# Editing a minibinder against an HPr domain-containing protein

The target is an HPr domain-containing protein from Terribacillus.

Target sequence: MLKKNFYVTIETGFARHAAGLVSIAGSFSSSINILYKGQSVYLKNVPECIMQVMNLGISTHSCFKVTADGTDEAQAITAIADHLLSLNTMHAITYKK

Starting binder: SSIFERLMRLIRIFMKEKAKKGKSKEEIIEPSYWALKLFVPNGSEKDLRRYLDEEYAEVLAKL

Predicted structure:
């Protein structure tokens, strides 16, 4: 299992990135979850999932975590990070245990 | 029901709950648009946003 934390710096536009995450997650065999304020959403490319993600209400200046668990977990986390960080809308944050 | 019908049902519930919490039109339409675009990728932004504006107006009228 791999984990990565993201800090949202953009004032708007996170919904586009959330939809992108759901789409990217469908490309991997790993189980991928978003964790935010004690809530977890398992990413699937289905209507129920995207609306669950939108209902998290991930706000600017907050953190969320993405976890990937499976044979392609390294590739999944890299693809997600590349998507989120290449747009200069978020920062990766490493936490100590 | 179709994926589109399921999605629109969920979007209307989302719109209603967020409107009751006093969220702005932008805070409601933007998530709804990107969710809809994911499942209707060939739909133009103009047409999808117009459709959602109409749904939003209907939801507000029934609050």
């Amino acid at each position: 299992m791999l984990k990565k934390n993201f800090y949202v710096t953009i004032e708007t536009g996170f919904a586009r990135h959330a939809a992108g995450l759901v789409s990217i997650a469908g490309s991997f065999s790993s189980s991928i979850n978003i964790l935010y304020k004690g809530q977890s959403v398992y990413l699937k490319n289905v209507p129920e999932c995207i609306m669950q993600v939108m209902n998290l209400g991930i706000s600017t200046h907050s953190c969320f975590k993405v976890t990937a668990d499976g044979t392609d977990e390294a590739q999944a986390i890299t693809a997600i990070a590349d998507h989120l960080l290449s747009l200069n809308t978020m920062h990766a944050i490493t936490y100590k245990k | 029901s179709s994926i589109f019908e399921r999605l629109m049902r969920l979007i209307r519930i989302f719109m209603k709950e967020k409107a009751k919490k006093g969220k702005s039109k932008e805070e409601i339409i933007e998530p709804s648009y990107w969710a809809l675009k994911l499942f209707v990728p060939n739909g133009s932004e103009k047409d999808l946003r117009r459709y959602l504006d109409e749904e939003y107006a209907e939801v507000l009228a029934k609050l």

All structures and binding outcomes here are computed predictions, not measurements.

## Round 1

Problem: The edit is L to M at position 7, in the binder's first helix, where leucine touches target P47 and M51. Does it weaken predicted binding?

Solution: No, it strengthens predicted binding, and the variant becomes the current lead. M7 keeps the contact with target P47 but loses M51. Both side chains are hydrophobic, and the contacts do not explain the gain.

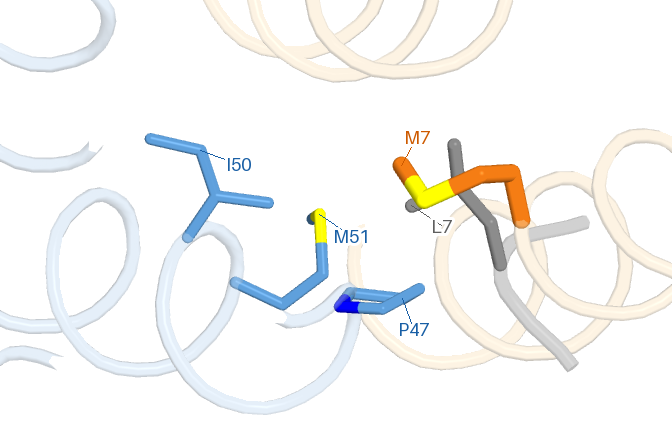
L to M at position 7, with the old side chain gray, the new one orange, and target P47, I50 and M51 blue. In every panel, a dashed line is a polar contact in that particular model; the text goes by what most predictions agree on, which may be fewer bonds.

## Round 2

Problem: The edits are F to I at position 4 in helix 1, plus D to G at position 47 and E to K at position 58 in helix 3. None of the old residues steadily touches the target. Do they bring about stronger predicted binding than the current lead's?

Solution: Yes, stronger binding is predicted, and all three carry forward. The new residues also lack steady contacts, but binder M7 gains target M51 while binder L10 and I11 ease away from it. The effect may be indirect, and no single edit can be credited.

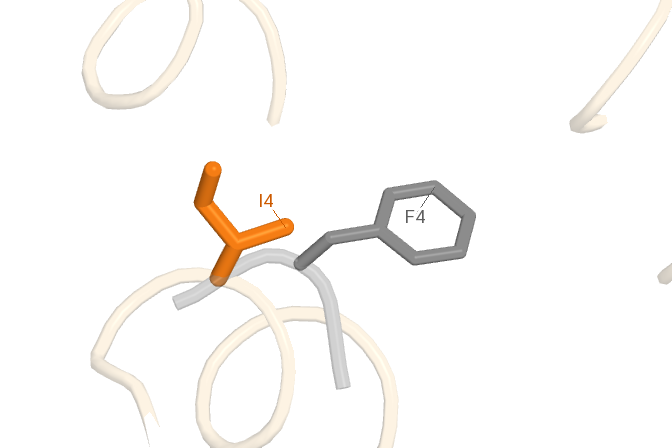
F to I at position 4, with no target residue near enough to draw.

## Round 3

Problem: The edits are I to E at position 11, F to R at position 14 and F to I at position 39. In helix 1, I11 grazes target M51, and F14 meets M51 and N55. In helix 2, F39 lies against target N45, V46, P47 and I50. Will the binder engage the target more strongly?

Solution: No, far less strongly in the prediction, which finds no reliable placement. The current lead stays. Putting charges beside hydrophobic target M51 is a plausible cause, although the edit at 39 may contribute.

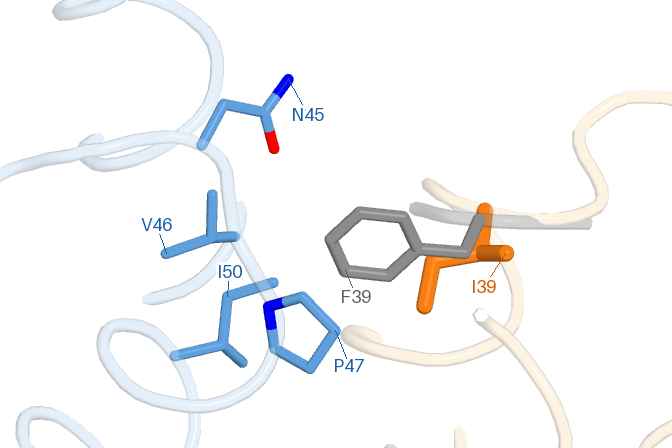
F to I at position 39, overlaid on the earlier design's pose beside target N45, V46, P47 and I50.

## Round 4

Problem: The edit is E to D at position 17, a helix 1 site with no lasting target contact. What consequence does it have for binding?

Solution: Essentially none is predicted, and the edit is dropped. D17 also makes no steady contact, so shortening the side chain while keeping its charge probably disturbs little.

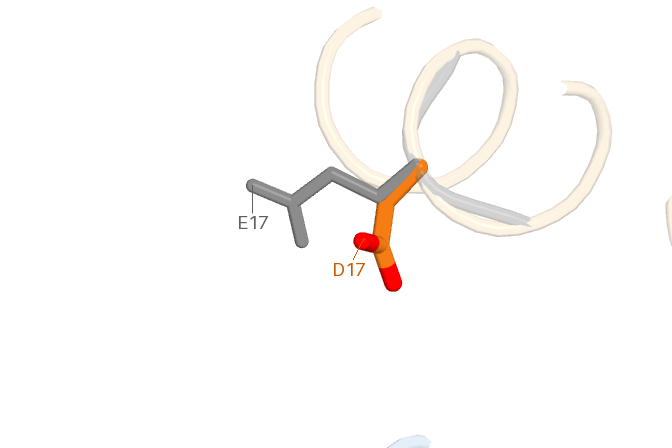
E to D at position 17, with no target residue within drawing range.

## Round 5

Problem: The edit is P to L at position 31 in helix 2, where proline rests against target A15 and M54. Does it weaken binding?

Solution: Yes, predicted binding falls sharply, so P31 stays. Leucine touches the same partners and binder L10 gains target M51, but binder R6, F14 and F39 lose target P47, N55 and N45, respectively. Replacing the compact, rigid ring may shift how the whole binder sits.

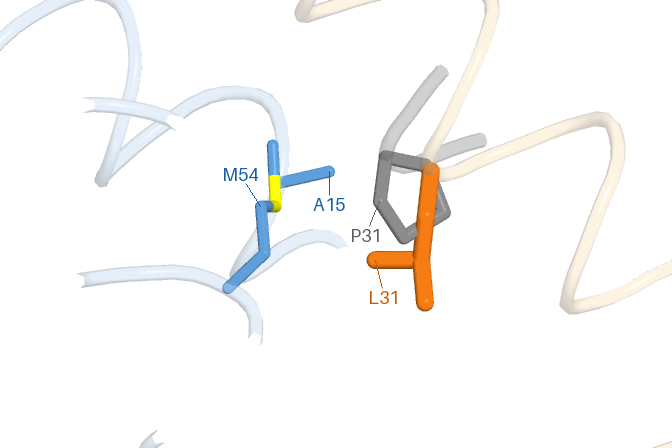
P to L at position 31, beside target A15 and M54.

## Round 6

Problem: The edit is I to V at position 3, early in helix 1, where isoleucine touches target P47. Does it bring about stronger binding than the current lead's?

Solution: No; predicted binding roughly matches, and I3 stays. Valine still reaches target P47, suggesting that isoleucine's extra carbon adds little.

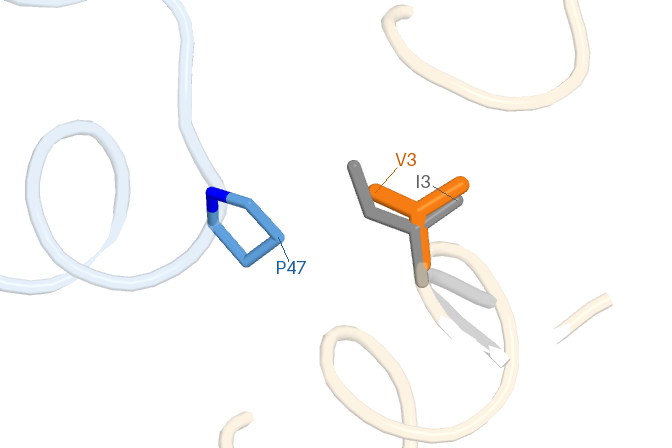
I to V at position 3, beside target P47.

## Round 7

Problem: The edit is P to A at position 31, whose proline contacts target A15 and M54. Will it let the binder engage the target more strongly?

Solution: No, less strongly by prediction, and P31 remains. Alanine keeps target M54 but loses A15. Binder F14 loses target N55, while binder L10 gains M51. Since a larger and a smaller replacement both do worse, proline's particular shape or backbone constraint probably matters.

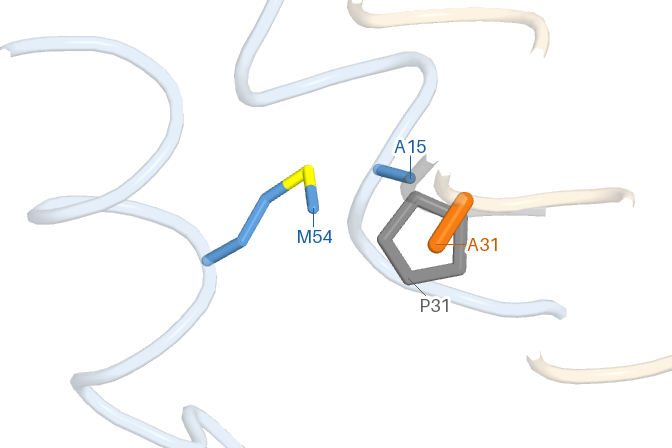
P to A at position 31, with target A15 and M54.

## Round 8

Problem: Helix 1 receives I to L at position 3, R to L at position 6 and I to V at position 11. I3 and R6 touch target P47, R6 forms a salt bridge with target E48, and I11 brushes target M51. What consequence do these edits have for binding?

Solution: Predicted binding becomes much weaker, and none is kept. The variant has no dependable bound arrangement. Leucine cannot replace arginine's charge pairing with target E48, a likely cost, but this round does not separate the edits.

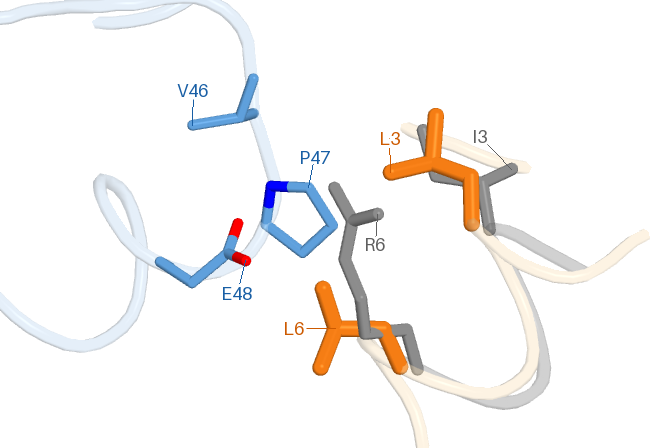
R to L at position 6 and I to L at position 3, near target V46, P47 and E48.

## Round 9

Problem: The edits are I to L at position 3 and, in helix 2, E to D at position 26 and W to Q at position 34. I3 touches target P47, E26 has no steady partner, and W34 lies against target A15 and R16. Do they weaken binding?

Solution: Yes, they do in the prediction, and the current lead stays. L3 keeps target P47, but Q34 only skims R16 and A19. Target R16 gains a salt bridge with binder D26 and contacts with E30 and P31. Meanwhile, binder M7, F14 and P31 lose target M51, N55 and M54, respectively. The new charge pair may not make up for tryptophan's broad ring, though neither change is isolated.

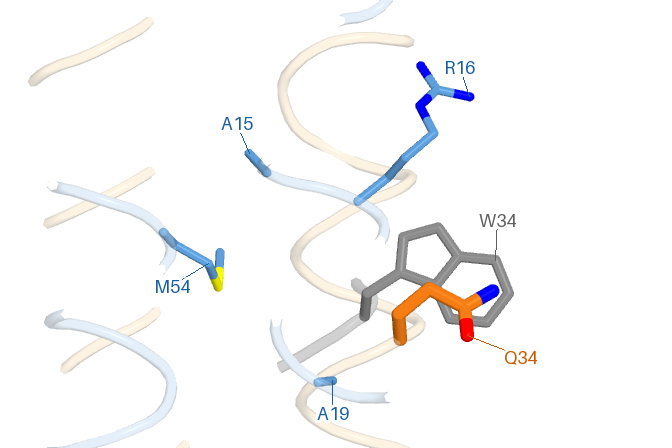
W to Q at position 34, near target A15, R16, A19 and M54.

## Round 10

Problem: The edit is M to L at position 7, restoring the starting residue where methionine now touches target P47 and M51. Does it bring about stronger binding than the current lead's?

Solution: Yes, stronger binding is predicted, and this becomes the current lead. L7 keeps both partners, and binder L10 and I11 settle back against target M51. The opposite edit helps in round 1, so the preference here may depend on the background introduced in round 2.

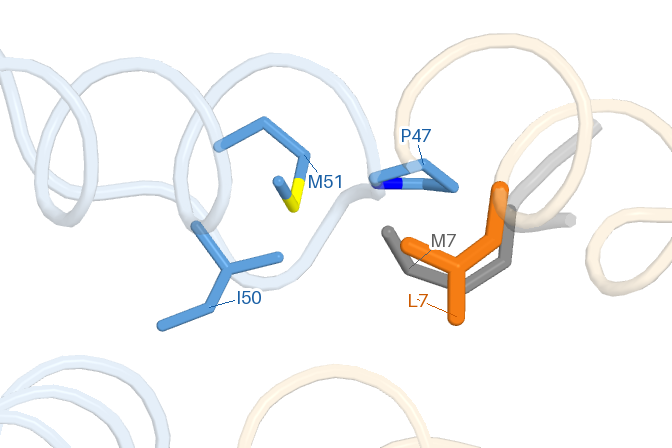
M to L at position 7, beside target P47, I50 and M51.

## Round 11

Problem: The edit is L to A at position 38 in helix 2, where leucine nestles against target V22, S23 and I50. Will it let the binder engage the target more strongly?

Solution: No, modelled binding is far weaker, and L38 stays. Alanine only grazes target A19 and I50, while binder R6 loses its packing against target P47 and binder L7 loses M51. A methyl group is probably too small to fill this largely hydrophobic patch.

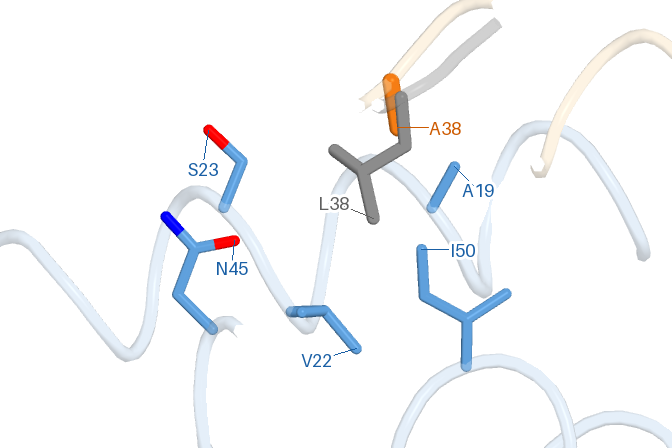
L to A at position 38, among target A19, V22, S23, N45 and I50.

## Round 12

Problem: Helix 2 receives A to P at position 35, L to N at position 38 and F to A at position 39. A35 touches target I50, L38 meets target V22, S23 and I50, and F39 covers target N45, V46 and P47. What consequence follows for binding?

Solution: Computed binding becomes far weaker, and the edits are discarded. The binder cannot be placed with confidence. Proline may distort the helix, while the other edits remove hydrophobic bulk. Round 11 suggests that losing L38 could suffice.

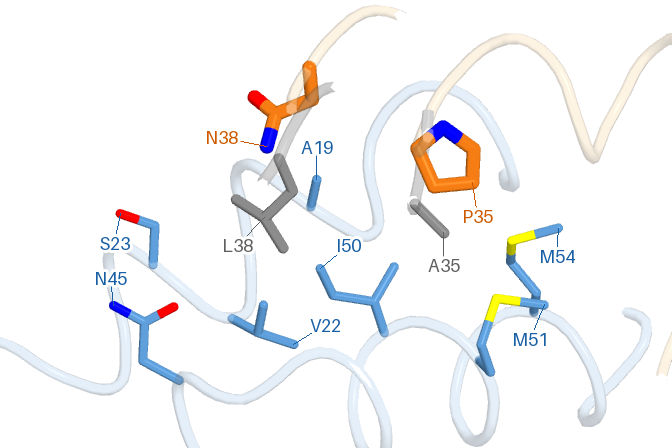
L to N at position 38 and A to P at position 35, near target residues including V22, S23 and I50.

## Round 13

Problem: The edit is I to T at position 3, where isoleucine contacts target P47. Does it weaken binding?

Solution: No, predicted binding looks unaffected, and the current lead stays. Threonine still touches target P47. Like isoleucine and valine, it branches near the backbone, which may be enough here despite its polar hydroxyl.

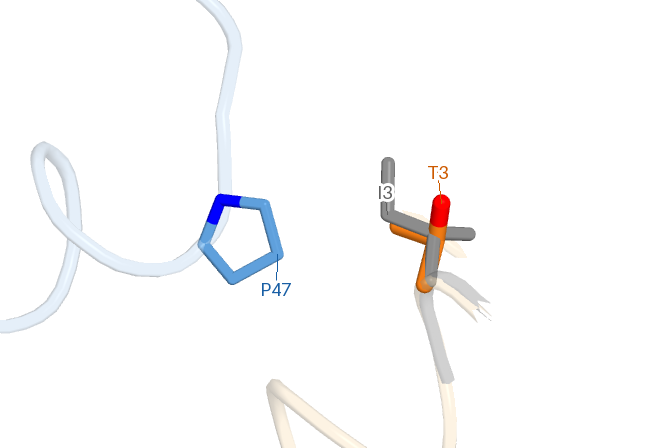
I to T at position 3, next to target P47.

## Round 14

Problem: The edits are I to V at position 3, I to V at position 11 and W to R at position 34. I3 touches target P47, I11 meets target M51, and W34 rests on target A15 and R16. Do they bring about stronger binding than the current lead's?

Solution: No, predicted binding weakens greatly, and none carries forward. No trustworthy pose emerges. V3 alone is neutral in round 6, which points toward the other edits. Arginine may repel target R16, and the shorter V11 may cover target M51 less well.

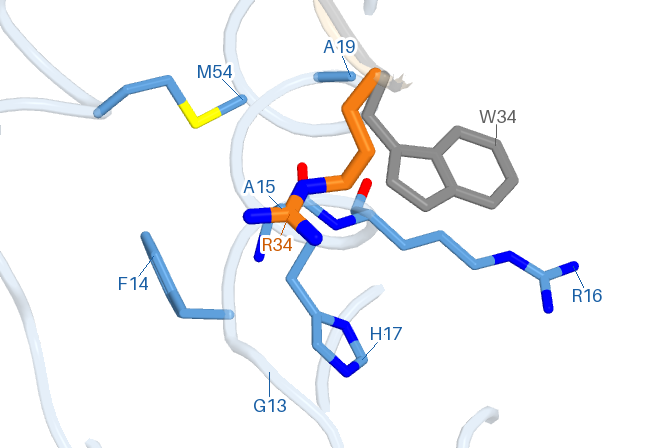
W to R at position 34, overlaid on the earlier design's pose near target residues including A15, R16 and A19.

## Round 15

Problem: The edit is F to M at position 39, whose ring contacts target N45, V46 and P47. Will it let the binder engage the target more strongly?

Solution: No, about as strongly by prediction, so F39 stays. Methionine touches target N45, P47 and I50. Binder A35 trades target I50 for M54, binder L38 gains A19, and binder F14 loses M54. A flexible hydrophobic chain seems able to stand in for the ring.

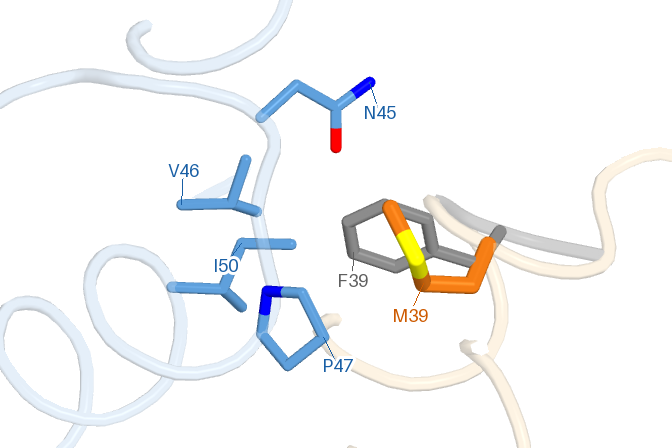
F to M at position 39, beside target N45, V46, P47 and I50.

## Round 16

Problem: The edits are I to V at position 3, L to K at position 7 and F to L at position 39. All three old residues touch target P47; L7 also meets target M51, and F39 meets target N45 and V46. What consequence do they have for binding?

Solution: Predicted binding becomes much weaker, and the current lead stays. K7 forms a salt bridge with target E48, while binder R6 loses its own. Binder V3, R6 and L10 lose target P47, which is L39's only remaining partner. Binder K18 gains a hydrogen bond to target N55, and binder W34 and A35 gain A19 and P47, respectively. Lysine at a hydrophobic site may pull the interface out of register, though its effect is not isolated.

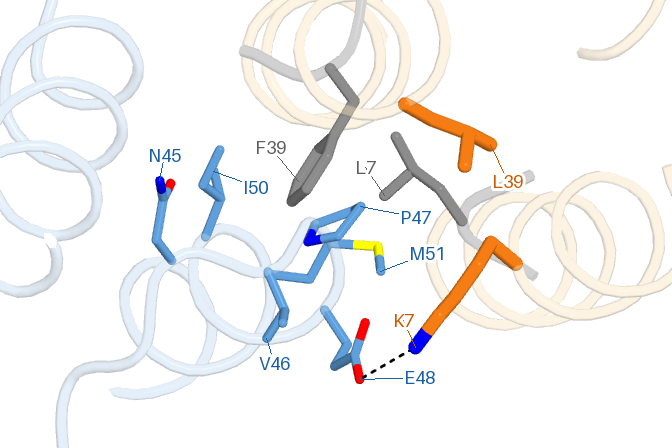
L to K at position 7 and F to L at position 39, near target residues including P47, E48 and M51.

## Round 17

Problem: The edit is K to R at position 18 in helix 1, where lysine lightly brushes target N55. Does it weaken binding?

Solution: No, computed binding looks about the same, and K18 stays. Arginine makes a hydrogen bond to the backbone of target M54, but competition from water may leave little net benefit.

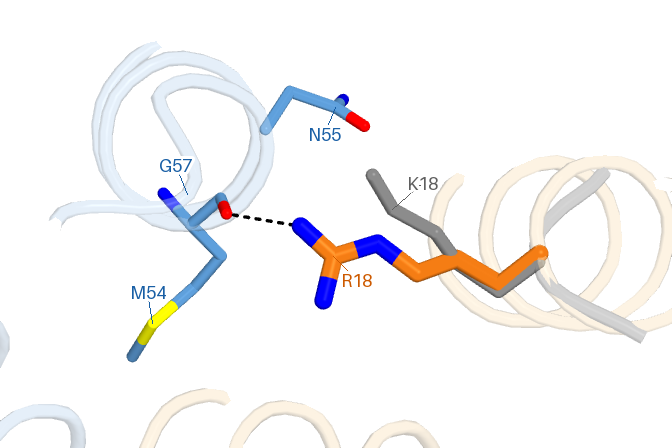
K to R at position 18, near target M54, N55 and G57.

## The final design and what this target wants

The best design overall is the lead from round 10: SSIIERLMRLIRIFMKEKAKKGKSKEEIIEPSYWALKLFVPNGSEKGLRRYLDEEYAKVLAKL

It has a confidently modelled interface and is predicted to bind far better than the start. Only the round 2 edits, giving I4, G47 and K58, distinguish the two, and their nearly identical contacts do not explain the gain.

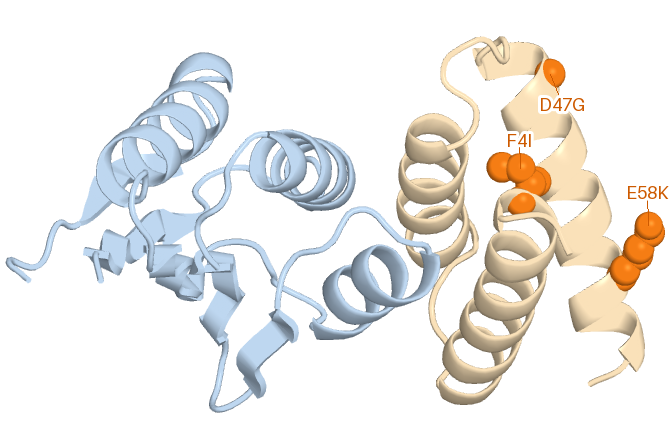
The final complex, with the target pale blue, the binder pale orange and side chains that differ from the start as orange spheres.

The predictions favor a hydrophobic face on binder helix 1, with L7, L10, I11 and F14 around target P47, M51 and M54, and a positive R6 pairing with target E48. On binder helix 2, they favor proline at 31 against target A15 and M54, and leucine's bulk at 38 against target V22, S23 and I50. Single edits support those two most directly. Aromatic W34 beside target R16 and small A35 against target I50 also look useful, but are changed only in combinations. Binder position 39 accepts phenylalanine or methionine, and position 3 accepts isoleucine, valine or threonine.

The predictions disfavor replacing binder P31 or shrinking L38. With less certainty, they also disfavor charges at positions 7, 11, 14 or 34, loss of R6, and proline at 35. An added salt bridge or hydrogen bond does not guarantee stronger predicted binding, so preserving the hydrophobic fit comes first.